Shaping a nanobody against an AraD-like aldolase/epimerase

A lone arginine stood among the leucines, alanines and prolines that made up most of this binding site. The target was an AraD-like aldolase/epimerase from Betaproteobacteria, possibly one domain of it, and the binder was a nanobody. Every structure and every verdict on binding here was computed, not measured.

Target sequence: MNTPPTLAPESSTPIAQACSALHAAYAKGWITHRDGNISVSDAAGDGFWISQSGVIKAQLNVAQMLHVPADRLVPGRAITAPAGASGEFALHQLLQALLPAGFNTVLHLHPTHIVAAMFANWDLRELSEQFPEVTRYTRVGRNVPPLAATSEELARACAASFAPPQSDMPHIVGLDRHGCVAIGHSPFDAFEHVERLEHVCQMVLASGARHTAIAQTVASGIKAAQAIQTA

Starting nanobody: QVQLVESGGGSVQAGGSLRLSCAASGVLDRLIRMGWFRQAPGKQREFVAAILLLLDEIYYADSVKGRFTITRDNAKNTMYLQMDSLKPEDTAVYYCNAYVKRPGRGAEEYWGQGTQVTVSS

Numbering ran sequentially along each chain, without an antibody scheme. That arginine, R156, lay on a target helix and formed a salt bridge with the binder's E57. Elsewhere in CDR2, L52, L54 and L55 lay against the target's L73, L94, A97 and L98, and Y59 covered its A160. In CDR3, Y99 and K101 hydrogen-bonded to the target backbone, while framework F37 rested on the target's P165.

The first variant evaluated was G104N+R105K, and it was predicted to bind about as tightly as the starting design. Both CDR3 residues had only grazed the target, at A44 and, for G104, also D46. The variant could not be placed with confidence, so its contacts offered no explanation. The starting design was kept.

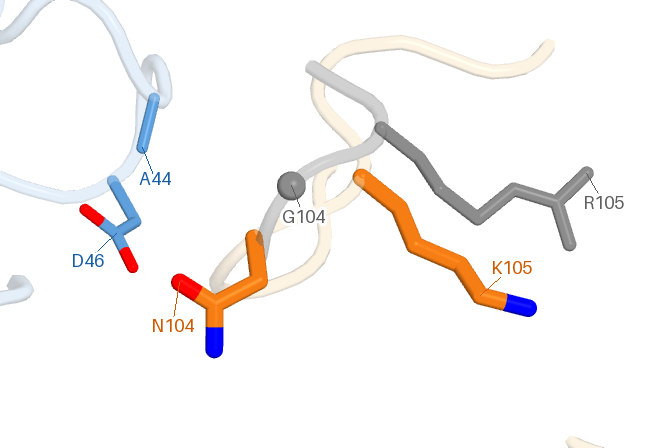
G104N+R105K near the target's A44 and D46, with old side chains gray, new ones orange and target residues blue. Each close-up shows one of several predicted models, with close polar atoms joined by dashes; a bond that most other predictions lack is treated as absent in the text.

R30G+L52V made what was likely a better binder than the starting design. In CDR1, R30 had brushed the target's D46, A70 and D71, whereas glycine made no lasting contact. The smaller V52 only skimmed the target's L98 and A163. The pose shifted, bringing the binder's L54 against L94, its P103 against A70, and its G104 into a backbone hydrogen bond with G45. Trimming side chains may have let the binder settle more closely, though neither swap was tested alone. Both were carried forward.

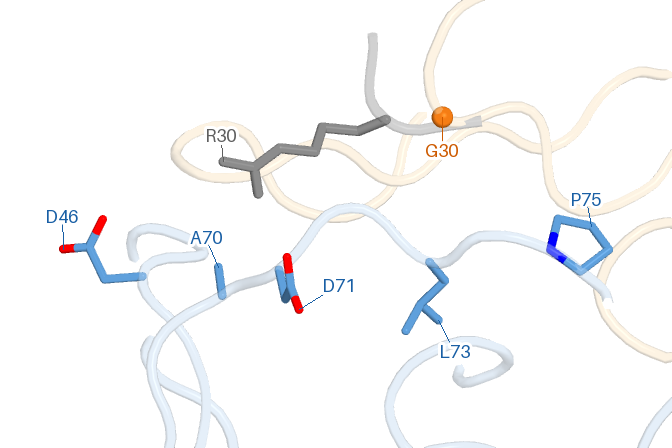
R30G beside the target's D46, A70 and D71.

The L55D variant was predicted to be a far worse binder than the best design so far. In CDR2, L55 had nestled against the target's L94, A159 and A160, with its backbone hydrogen-bonded to R156. Aspartate left no reliable pose. Although an acid might seem a natural partner for the arginine, the leucine's other neighbours were nonpolar, and stripping water from a charge in such surroundings was probably too costly.

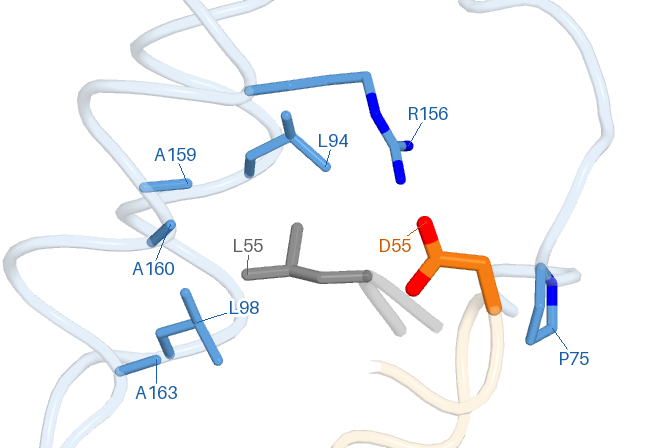
L55D, laid onto the earlier pose, among the target's L94, R156, A159 and A160.

Under L53I+E109D, predicted affinity hardly moved. Isoleucine at CDR2 position 53 grazed the target's P75 just as leucine had, and shortening the acid at CDR3 position 109 removed only a faint contact with the target's Q166. The binder's Y59 gained a hydrogen bond to the backbone of A160, and its A107 reached A101, without evident benefit. Neither conservative swap was kept.

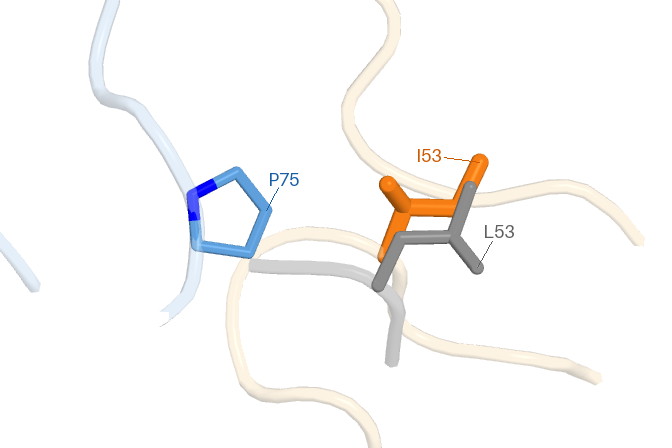
L53I next to the target's P75.

Consider L55G+Y59D, which sharply worsened predicted binding. Glycine removed the side chain that had met the target's L94, A159 and A160, while aspartate put a charge where a ring had covered its A160 and A163. No dependable pose emerged. Either swap could have been responsible, since each took nonpolar surface away from CDR2.

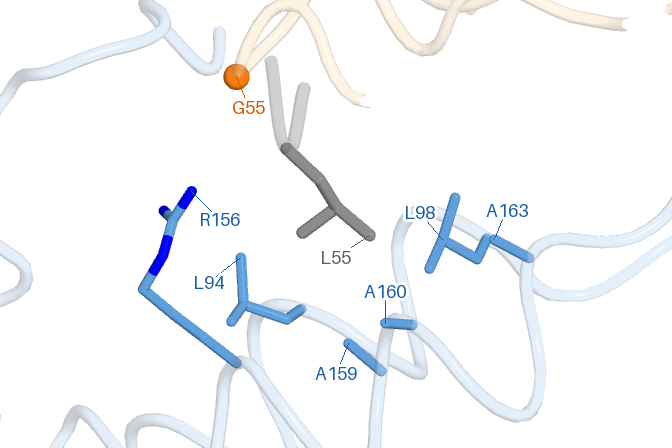
L55G, laid onto the earlier pose, facing the target's L94, A159 and A160.

Next came L55E+R105F, predicted to bind far more loosely than the best design so far. The binder's R105 had made only glancing contact with the target's A44 and G45, whereas L55 had been well engaged. The model could not settle on a pose. Given the aspartate result, the acid at 55 was the likelier cause, though the phenylalanine could not be excluded.

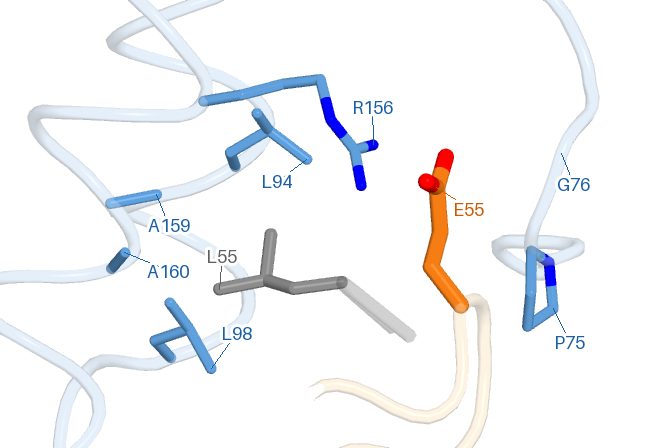
L55E, laid onto the earlier pose, near the target's L94, R156 and A159.

L54F+Y59T gave what was likely a far better binder than the best design so far. Phenylalanine kept the leucine's contacts with the target's L73, L94 and L98, added A97, and hydrogen-bonded through its backbone to R156. Threonine gave up the tyrosine's place over A160 and A163 to sit against P164. Nearby, the binder's V52 met L98 and its E57 met A160, while its L55 traded L94 for R156. The larger ring plausibly filled the leucine-lined patch better, and the smaller residue at 59 may have allowed a closer approach. Credit belonged to the pair, and both were carried forward.

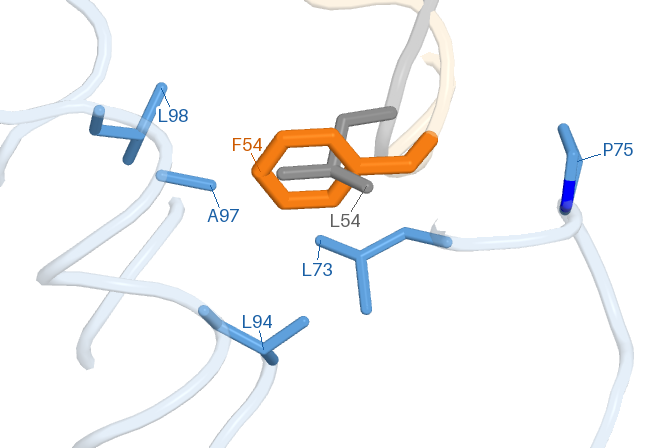
L54F among the target's L73, P75, L94, A97 and L98.

Against the target, the T59L+R102L variant was predicted to be a much worse binder than the best design so far. Leucine at 59 left the target's P164 and merely brushed A163, while position 102 in CDR3 remained peripheral. The pose shifted. The binder's I32 reached L98 and its R33 gained backbone hydrogen bonds to A163 and P164, but its V52 lost L98 and its E57 lost A160 and A163. The gains in CDR1 apparently did not repay the disturbance to CDR2.

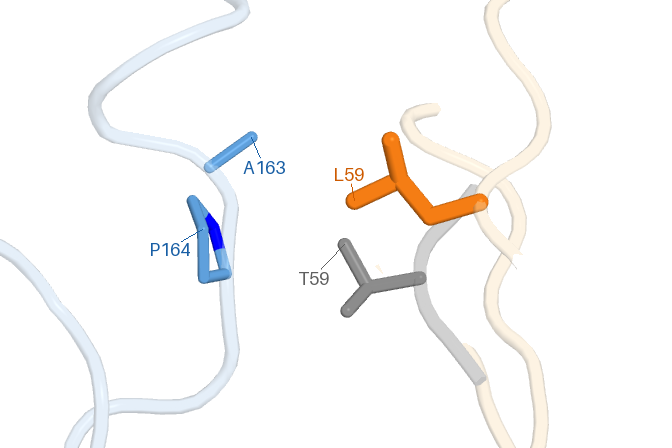
T59L beside the target's A163 and P164.

With L55S+K101H, predicted affinity fell steeply. The binder's L55 had been leaning on the target's R156 and A159, while its K101 lay along A97 and hydrogen-bonded to the backbone of Q96, A97 and L99. The variant had no trustworthy pose. Serine offered little nonpolar surface, and histidine lacked the reach and steady positive charge that suit lysine to backbone carbonyls, so both swaps were suspects.

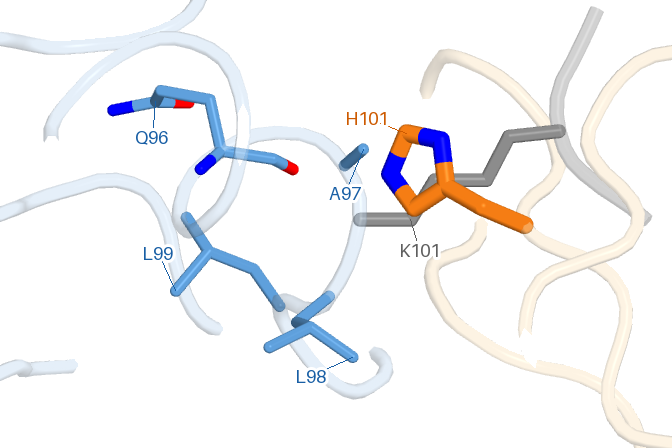
K101H by the target's Q96, A97, L98 and L99.

Consider next V52L+F54Y, which greatly weakened predicted binding. The binder's V52 had fitted against the target's L98 and A163, and its F54 against L73, L94, A97 and L98. After the swaps, the binder could not be positioned reliably. The restored leucine may have crowded the ring, or the tyrosine hydroxyl may have found no partner in the nonpolar patch.

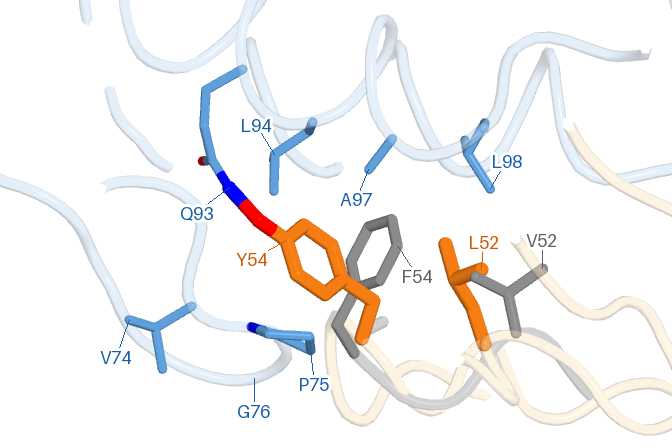
F54Y+V52L near the target's P75, L94, A97 and L98.

Y99F was evaluated alone, and the resulting binder was predicted to be tighter than the best design so far. This CDR3 tyrosine had hydrogen-bonded to the backbone of the target's L99 and A101, whereas phenylalanine rested on P100. Framework F47 gained contact with the target's D168, while F54 lost L73 and L55 lost R156. A hydroxyl must give up water to bond at an interface, so a plain ring against proline may have been the better bargain. The swap was carried forward.

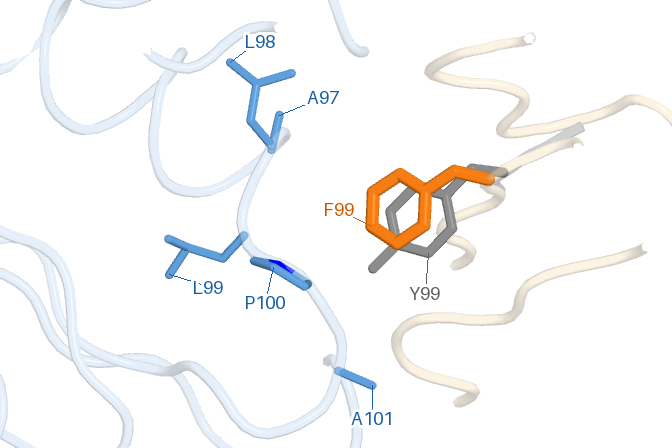
Y99F alongside the target's L99, P100 and A101.

L55Y+G104V produced what was likely a far poorer binder than the best design so far. The binder's L55 had touched the target's A159, and its G104 had formed a backbone hydrogen bond with G45. No convincing pose remained. Tyrosine may have been too bulky beside the helix, and valine may have restricted a loop shape that glycine allowed.

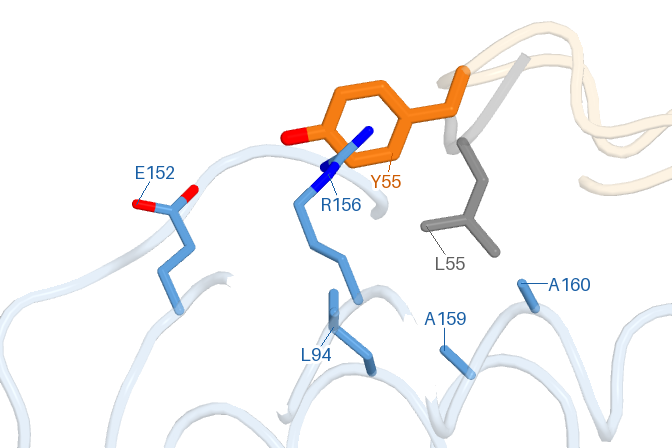
L55Y, laid onto the earlier pose, near the target's R156, A159 and A160.

The F54Q+P103V variant was predicted to bind the target far worse than the best design so far. The binder's F54 had spanned the target's P75, L94, A97 and L98, but glutamine retained only L94. Valine at 103 still met A70, as proline had. The binder's F99 gained L98, and its T59 lost P164. The contacts pointed mainly to the polar glutamine leaving the patch uncovered, although losing proline's rigidity may have contributed.

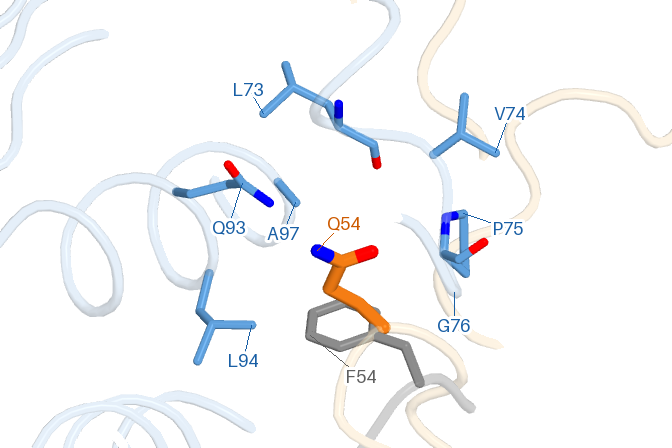
F54Q facing the target's P75, L94 and A97.

Under T59I, predicted affinity declined. Isoleucine lay against the target's A163 instead of P164, and the binder's E57 lost its own contact with A163. Both side chains branch close to the backbone, so the extra bulk or the missing hydroxyl probably mattered. Threonine stayed.

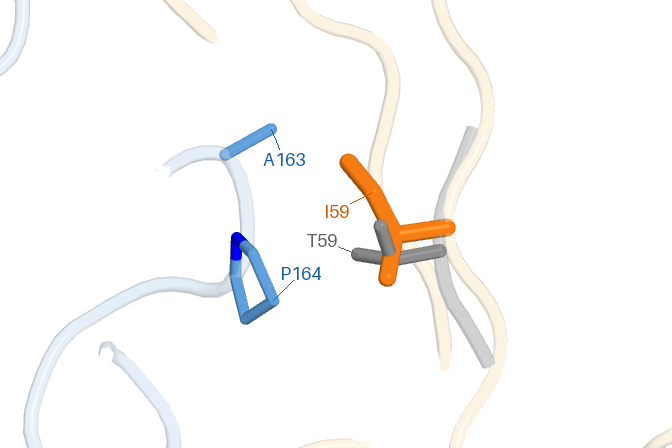
T59I beside the target's A163 and P164.

Consider R102G, which worsened predicted binding. Arginine and glycine alike only skimmed the target's G45, and the binder's L55 and F99 even gained contacts, with R156 and L98 respectively. The contacts did not explain the decline, and arginine was retained.

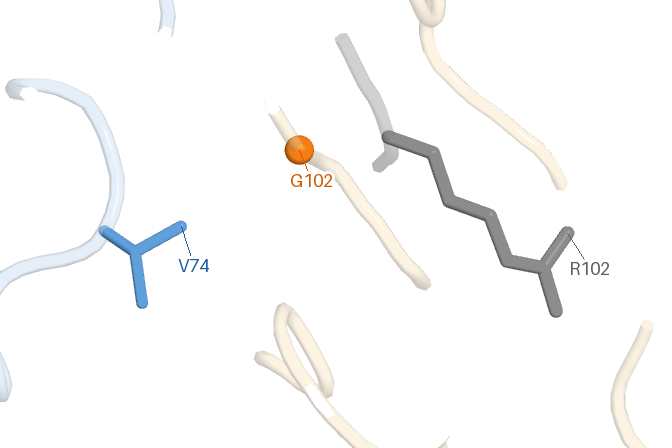
R102G with the target's V74.

When T59Y+F99M was evaluated, the resulting binder was predicted to be far looser than the best design so far. Tyrosine returned to the target's A160 and A163, abandoning P164, and the binder's E57 again lost A163. Methionine met the target's L98 instead of P100. A backbone hydrogen bond from the binder's L55 to R156 and a contact between its A107 and P100 did not compensate. Moving both side chains off their prolines may have contributed, but the effects could not be separated.

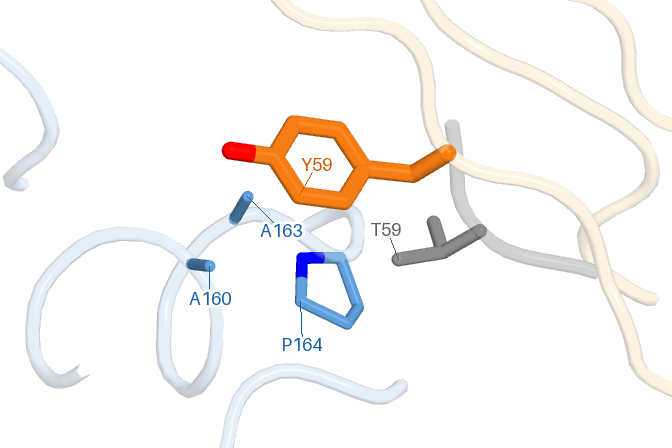
T59Y near the target's A160, A163 and P164.

The best design overall carried R30G+L52V+L54F+Y59T+Y99F. It had a confidently modelled interface and was predicted to bind far better than the start.

Final nanobody: QVQLVESGGGSVQAGGSLRLSCAASGVLDGLIRMGWFRQAPGKQREFVAAIVLFLDEITYADSVKGRFTITRDNAKNTMYLQMDSLKPEDTAVYYCNAFVKRPGRGAEEYWGQGTQVTVSS

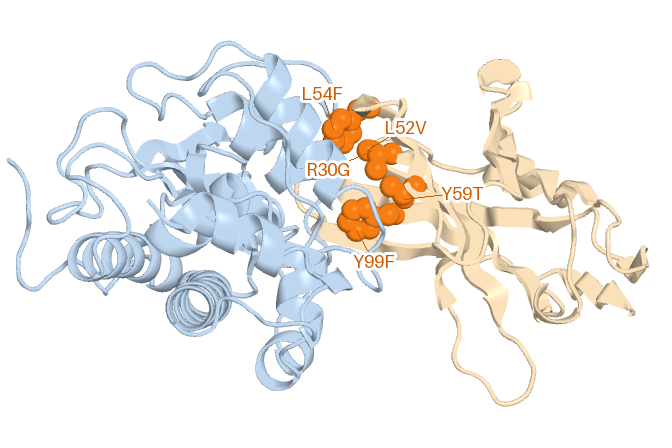
The whole final complex, with the target pale blue, the binder pale orange and side chains that differ from the start as orange spheres.

The predictions favored a binder that covered this target's nonpolar surface with closely sized side chains. In CDR2, that meant phenylalanine at 54 over the target's P75, L94, A97 and L98, valine at 52 against L98 and A163, leucine at 55 against A159, and a small threonine at 59 against P164. In CDR3, they favored phenylalanine over tyrosine at 99, beside the target's P100, and arginine over glycine at 102. The best design also kept K101 and G104 bonded to the target backbone, and R33, F37 and F47 around the target's P165, though none was tested alone.

The predictions disfavored an acid at binder position 55, despite the nearby R156, and every other variant that replaced this leucine also fared much worse. They likewise argued against enlarging T59 and, from paired swaps only, against adding polarity to F54.